# A nanobody at the edge of a sheet

How does a binder grip a site that is part bare backbone, part hydrocarbon and part charge? The target, the eukaryotic protein 2313_t:CDS:1, offered a strand edge beside a helix, with hydrophobic side chains between them and lysine and arginine at the rim.

Target sequence: MSEQQANNSTNTSQAADDKKEGAEHINLKVVGNDHNEVFFKIKRTTQLKKLMEAYCERQGKAMASVRFLYDGERIQAHHTPAELDMEDGDAIDVMVEQLGGAVSF

Starting nanobody: QVQLVESGGGLVQAGGSLRLSCGASGTVFNVHSVGWYRQASGKQRELVASIIGDDLMFYADSVKGRFTISRDNAKNTVYLQMNSLKPEDTAVYYCKASIFLRGRLYDYWGQGTQVTVSS

Co-folded model of the target and the binder:
């Protein structure tokens, strides 16, 4: 049993501080069908509806004209990053609604 | 009636850091959102980062990973932490707040603060 404790303590405190208690937010990128990327940081418990609305407003798109996918599965407005086990740096894909977009109100 | 006051601008060497602050000079009200915009000489004003409530933040691609927007609710102040600054970040930086007053949402702009990044 040796001096390894001092090294671990120093490295652990420097490397881990940002993630200890404040890892409530994650970074997500939203990738459009034109390969444009828009970057958001969101609290893991916030409904993704808020992000989807912000994306559509910035891009000049109607919510009904697109769908959002995570890992191939459609995101519902009530989903949260925590519910979908999203991780920092994950991507959300945006696709055009096939049935004429807004027809399915 | 409400005036936003930016502070923290200045001259800094490339690779350096600055923290901008946006505070209100009048009575503090429910802030819906705050955005930081910048305007370089000869260019249009562009959105750099925004915070909506305290749970959703947007960042322009040119500043992601280098700039962080945050809100201190106790001080009713919004900060833009700018790290790893580049000469291309040179601009006048403005804050814009959307504030809920007497049942209405109003937009307010600050007067701007100069950020100059020397190479």
């Amino acid at each position: 049993m040796s001096e390894q404790q001092a090294n671990n303590s120093t490295n652990t405190s420097q490397a881990a501080d940002d993630k200890k208690e404040g890892a409530e937010h994650i970074n997500l990128k939203v990738v459009g069908n034109d390969h444009n990327e828009v970057f958001f940081k969101i609290k893991r418990t916030t409904q993704l509806k808020k992000l989807m609305e912000a994306y559509c407003e910035r891009q000049g798109k109607a919510m009904a004209s697109v769908r959002f996918l995570y890992d191939g599965e459609r995101i519902q407005a009530h989903h949260t990053p925590a519910e979908l086990d999203m991780e920092d740096g994950d991507a959300i894909d945006v696709m055009v609604e096939q049935l004429g977009g807004a027809v399915s109100f | 009636q409400v005036q936003l006051v930016e502070s923290g601008g200045g001259l800094v060497q490339a690779g350096g850091s600055l923290r901008l602050s946006c505070g209100a000079s009048g009575t503090v009200f429910n802030v819906h959102s705050v955005g930081w915009y910048r305007q370089a000489s000869g260019k249009q004003r562009e959105l750099v980062a925004s915070i909506i409530g305290d749970d959703l933040m947007f960042y322009a691609d040119s500043v992601k990973g280098r700039f962080t927007i945050s809100r201190d609710n106790a001080k009713n102040t919004v900060y833009l932490q700018m790290n790893s600054l580049k000469p291309e970040d040179t601009a006048v930086y403005y804050c814009k707040a959307s504030i809920f007053l007497r049942g209405r949402l109003y937009d307010y702009w600050g007067q701007g603060t100069q950020v100059t990044v020397s190479s």

Numbering runs sequentially along each chain, without an antibody scheme. All structures and binding outcomes here were computed, and none was tested by experiment.

At the start, the binder's CDR2 lay along the strand, with Asp55, Met57 and Tyr59 making backbone hydrogen bonds to target Lys43, Lys41 and Phe39. Between them, binder Leu56 and Phe58 reached toward the helix. Each trial was made on the baseline, the best design up to that point.

## CDR2 between strand and helix

Trial 1, D55Y/F58Y, sharply reduced predicted binding. Binder Asp55 had made a salt bridge to target Lys50 and a hydrogen bond to Thr46, while Phe58 rested against target Val38, Phe40 and Arg58. The variant had no reliable pose. Tyrosine cannot replace the charge, but this pair alone could not assign blame.

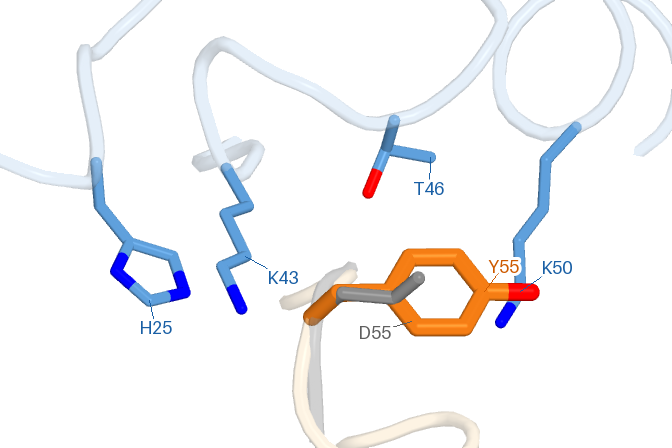
D55Y overlaid on the earlier pose near target His25, Lys43, Thr46 and Lys50, with the old side chain gray, the new orange and the target blue. In every panel, a dashed line is a polar contact in that particular model; only those that persist from model to model count as bonds in the text.

With L56A/F58G in trial 2, predicted binding was again greatly reduced. Binder Leu56 had nestled among target Phe40, Ile42, Lys50 and Leu51. Trimming it and removing the Phe58 ring probably stripped away too much hydrophobic surface, and the complex could not be modelled convincingly.

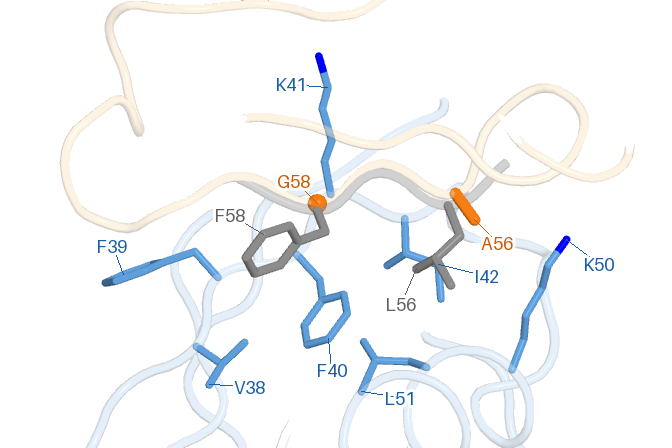
L56A/F58G on the earlier pose, with target Val38 through Ile42, Lys50 and Leu51.

Trial 3 was L56M, and predicted binding was severely reduced. Methionine is hydrophobic too, yet no dependable pose emerged. The pocket by target Phe40 and Leu51 may prefer leucine's branched shape to a longer, flexible chain.

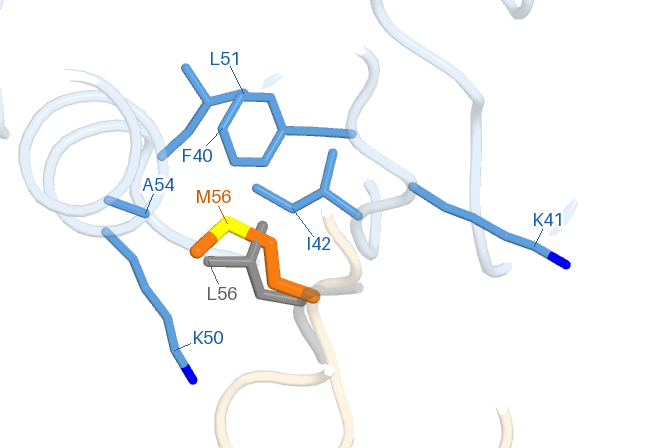
L56M beside target Phe40, Ile42, Lys50 and Leu51.

I52Q/D55W, in trial 4, strongly reduced predicted binding. Binder Ile52 and Asp55 had both touched target Lys50, one with hydrocarbon and the other with charge. Both kinds of chemistry changed at once, and the binder's placement became uncertain.

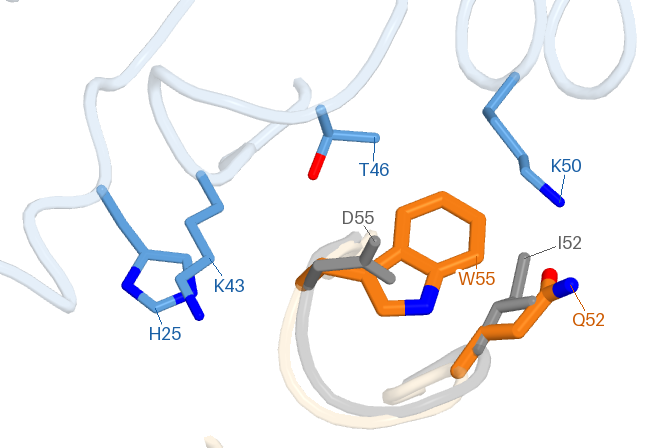
I52Q/D55W near target His25, Lys43, Thr46 and Lys50.

In trial 5, F58W left predicted binding much reduced, with no trustworthy pose. Tryptophan remained aromatic, but its double ring may have been too wide for the space among target Val38, Phe40 and Arg58.

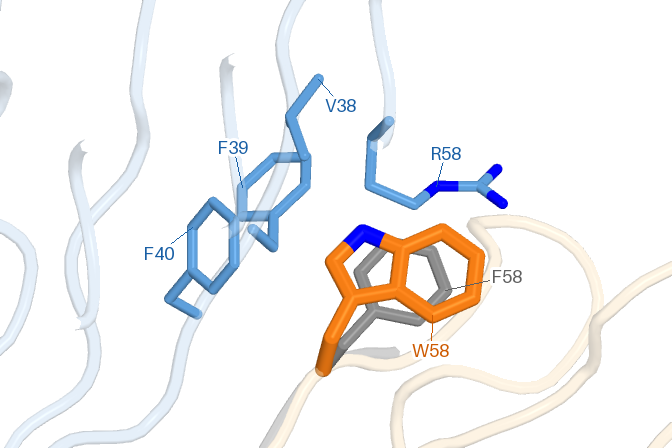
F58W with target Val38, Phe39, Phe40 and Arg58.

## CDR3

Trial 6 made the substitution Y106V, and predicted binding improved. Neither tyrosine nor valine held a steady contact with the target, so the contacts offer no explanation. Val106 entered the baseline.

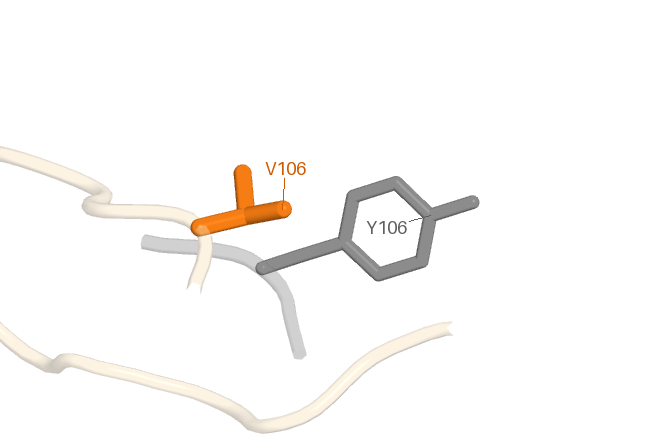
Y106V, with no target residue near enough to draw.

## The CDR2 strand and its flanks

D54T/F58R, trial 7, reduced predicted binding by a wide margin, and no credible pose was found. Binder Asp54 had only grazed target His25. Replacing the binder's Phe58 put a positive charge near the target's own Arg58, a plausible source of repulsion, though the substitutions were not separated.

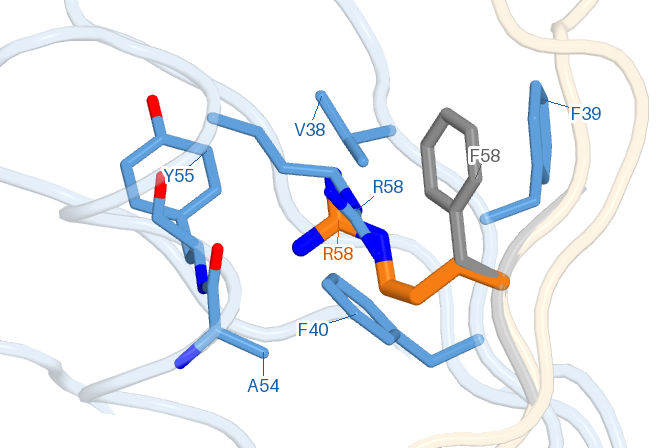
F58R on the earlier pose, near target Val38, Phe40, Ala54 and Arg58.

In trial 8, D55V/F58M reduced predicted binding. Binder Val55 kept the backbone bond to target Lys43 but could make neither the Lys50 salt bridge nor the Thr46 hydrogen bond. Binder Met58 retained the ring's partners and added target Ala54. The pose shifted, and binder Ile52 left Lys50. The added packing apparently could not offset these losses.

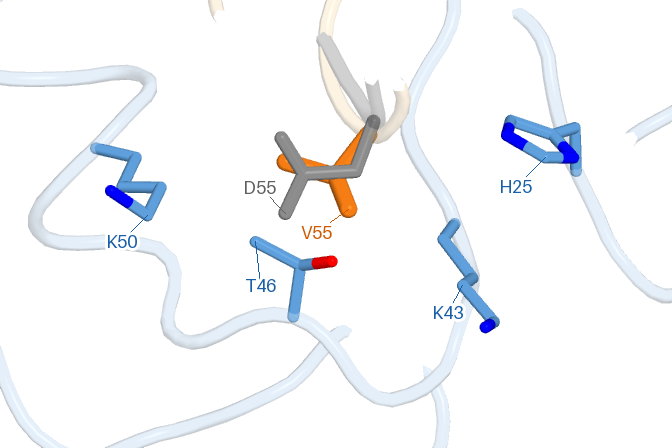
D55V near target Lys43, Thr46 and Lys50, with the old binder laid onto the new pose.

Trial 9 tested F58Y alone, and predicted binding was essentially unchanged. The ring packed as before, and its hydroxyl added a hydrogen bond to target Arg58, perhaps too exposed to water to matter. The baseline kept phenylalanine. In hindsight, D55Y was the likelier cause of the loss in trial 1.

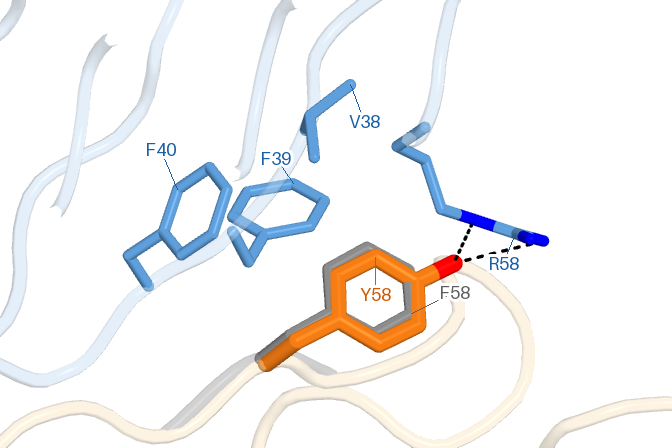
F58Y beside target Val38, Phe39, Phe40 and Arg58.

For L56Y/M57K in trial 10, predicted binding was drastically reduced, and the model settled on no clear arrangement. Binder Met57 had lain against target His25 and Lys41. Lysine there might repel Lys41, while tyrosine might overfill the leucine's pocket.

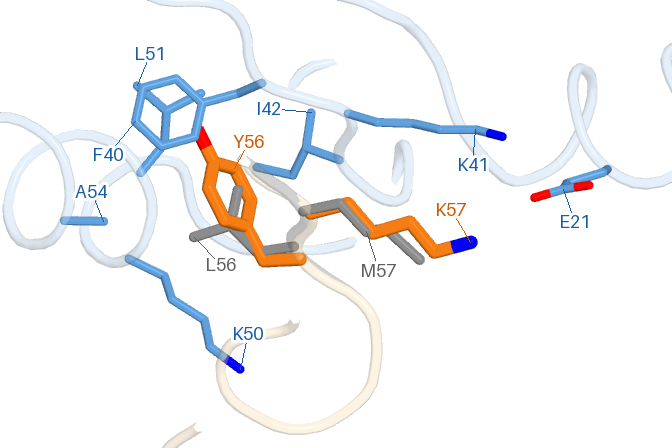
L56Y/M57K on the earlier pose, with target Phe40, Lys41, Ile42, Lys50 and Leu51.

Trial 11, I52L/D55S, also greatly reduced predicted binding and left the pose in doubt. Serine can hydrogen-bond but has no charge to offer target Lys50. The reshaped side chain at binder position 52 may have contributed too.

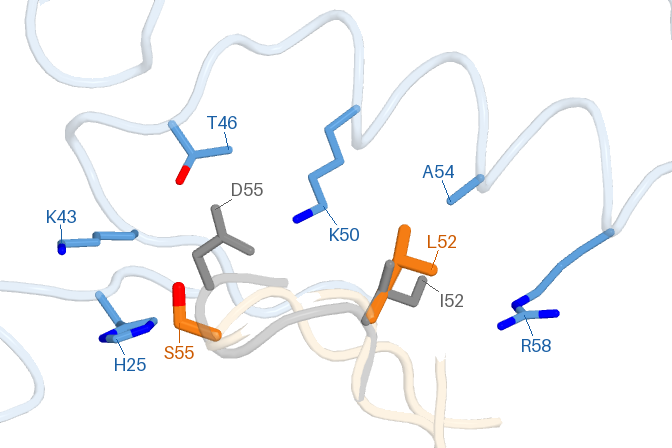
I52L/D55S on the earlier pose, near target Lys43, Thr46, Lys50 and Ala54.

With I52F/F58Y in trial 12, predicted binding improved. Where binder Ile52 had simply leaned on target Lys50, Phe52 made a backbone hydrogen bond to it and packed against Ala54 on the helix. Binder Tyr58 again bonded to target Arg58. Since F58Y alone had been neutral, Phe52 probably supplied the gain. Both were carried forward.

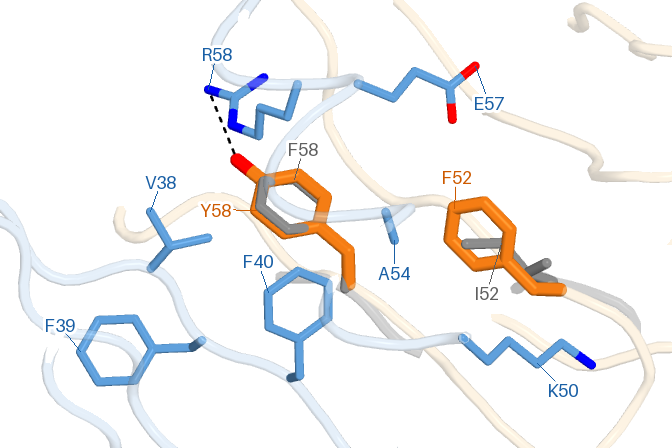
I52F/F58Y with target Val38, Phe40, Lys50, Ala54, Glu57 and Arg58.

In trial 13, L56I/Y58E heavily reduced predicted binding. Binder Ile56 kept leucine's partners and added target Thr46, and Glu58 formed a salt bridge with target Arg58. Elsewhere, however, binder Phe52 lost its bond to Lys50, Asp55 its packing on that lysine, and Asp54 a backbone bond to target His25. Attractive local contacts seem to have come at the expense of the loop's overall fit.

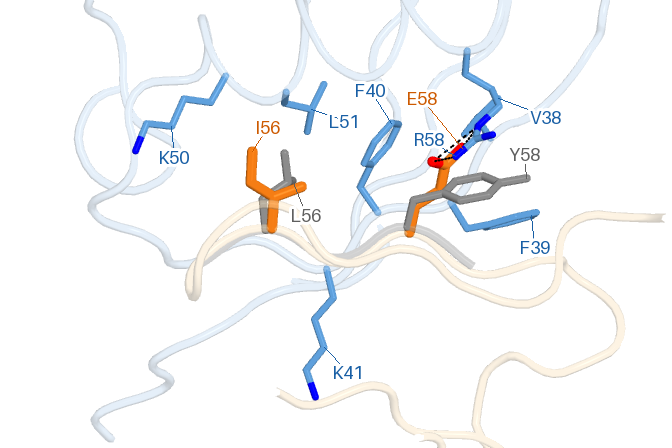
L56I/Y58E among target Val38, Phe40, Lys50, Leu51 and Arg58.

M57N, in trial 14, strongly reduced predicted binding, and the binder could not be placed with confidence. Asparagine could in principle keep the backbone bond to target Lys41. The loss suggests that methionine's long, nonpolar side chain also mattered, lying across target His25 and Lys41.

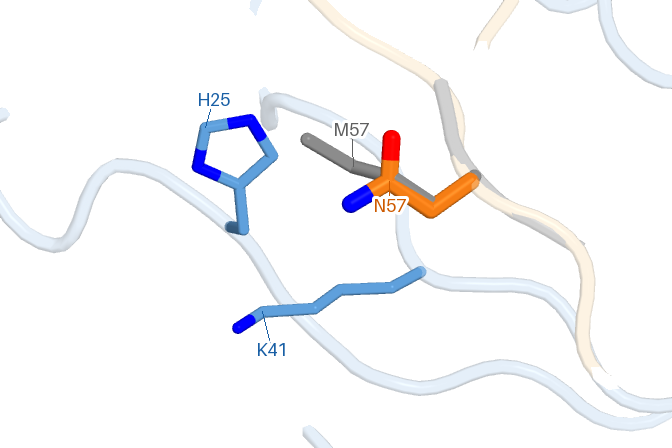
M57N on the earlier pose, beside target His25 and Lys41.

## CDR3 and the helix face

Trial 15 introduced L101Q/R104I, which improved predicted binding. Neither position made a lasting target contact before or after, leaving the gain unexplained and neither substitution individually credited. Both joined the baseline.

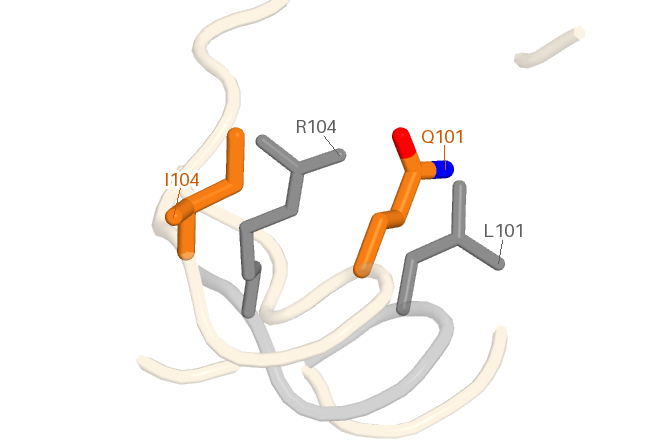
L101Q/R104I, with no target residue within drawing range.

In trial 16, F52L reduced predicted binding. Leucine preserved the backbone bond to target Lys50 but no longer reached Ala54, and binder His32 lost its hydrogen bond to target Glu57. This supported the idea that the phenyl ring helped seat the binder against the helix.

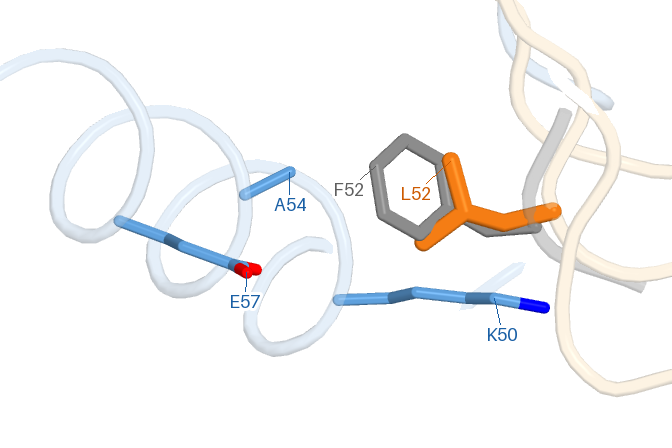
F52L facing target Lys50, Ala54 and Glu57.

## The ends of the paired strand

Y59F/L105W, trial 17, left predicted binding sharply reduced. Binder Phe59 kept the backbone bond to target Phe39. Binder Leu105 had merely brushed target Glu57, and Trp105 found no stable partner. These small contact changes did not account for so large a loss.

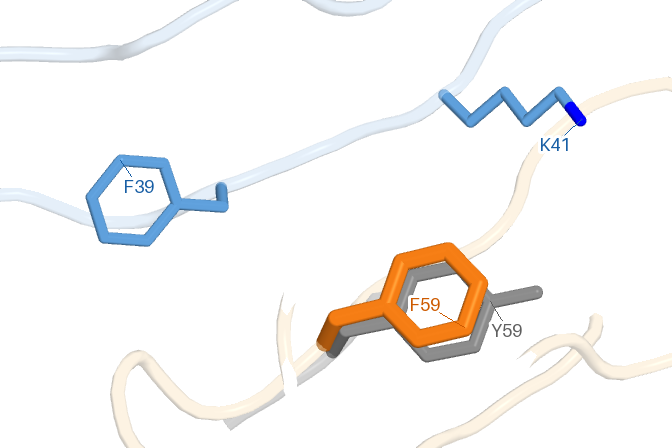
Y59F near target Phe39 and Lys41.

Trial 18 took D55W alone, and predicted binding was greatly reduced. Tryptophan kept the backbone bond to target Lys43 and lay against Thr46 and Lys50, but the side-chain hydrogen bond and salt bridge vanished. Binder Phe52 and Leu56 also lost their Lys50 contacts. As the earlier paired substitutions had hinted, aspartate seemed to anchor this corner.

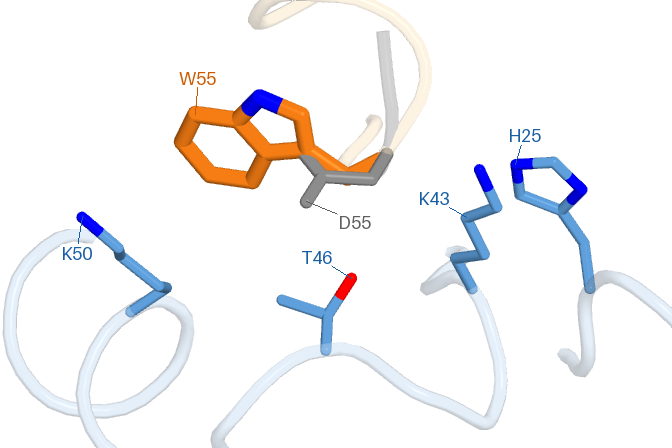
D55W with target His25, Lys43, Thr46 and Lys50.

## The whole interface

The best design was the one from trial 15, carrying I52F/F58Y/L101Q/R104I/Y106V. Its predicted binding was greatly improved over the start, and its interface was modelled with confidence.

Final sequence: QVQLVESGGGLVQAGGSLRLSCGASGTVFNVHSVGWYRQASGKQRELVASIFGDDLMYYADSVKGRFTISRDNAKNTVYLQMNSLKPEDTAVYYCKASIFQRGILVDYWGQGTQVTVSS

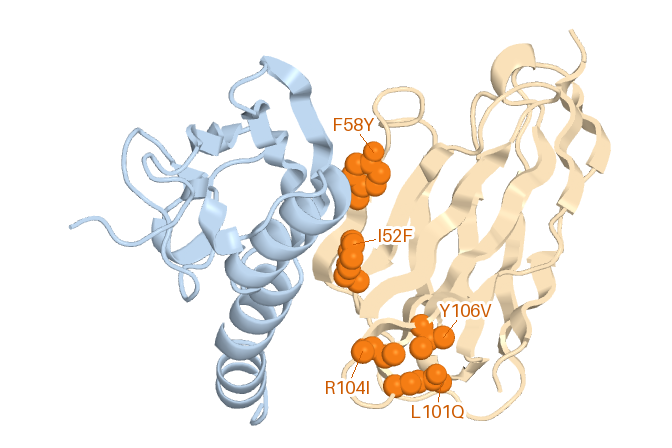
The final complex, with the target pale blue, the binder pale orange and side chains that differ from the start as orange spheres.

For this target, the predictions favored a CDR2 paired with the strand edge through the backbone of binder positions 55, 57 and 59, with framework Asp61 and Lys64 resting on target Phe39. Along that loop, they favored aspartate at 55 for target Lys50 and Thr46, leucine at 56 for the hydrophobic pocket, and methionine at 57 across His25 and Lys41. Binder position 58 suited a single aromatic ring against target Val38 and Phe40; phenylalanine and tyrosine served about equally, and the hydroxyl's bond to Arg58 was not among the final model's contacts. At binder position 52, they favored phenylalanine reaching the helix at Ala54.

The predictions argued against removing the charge at 55, reshaping the leucine at 56, putting a short polar residue at 57 or enlarging the ring at 58. Charged residues at 58 also fared poorly, though only tested in pairs. CDR3 offered room for predicted gains, but the contacts gave no rule for choosing them.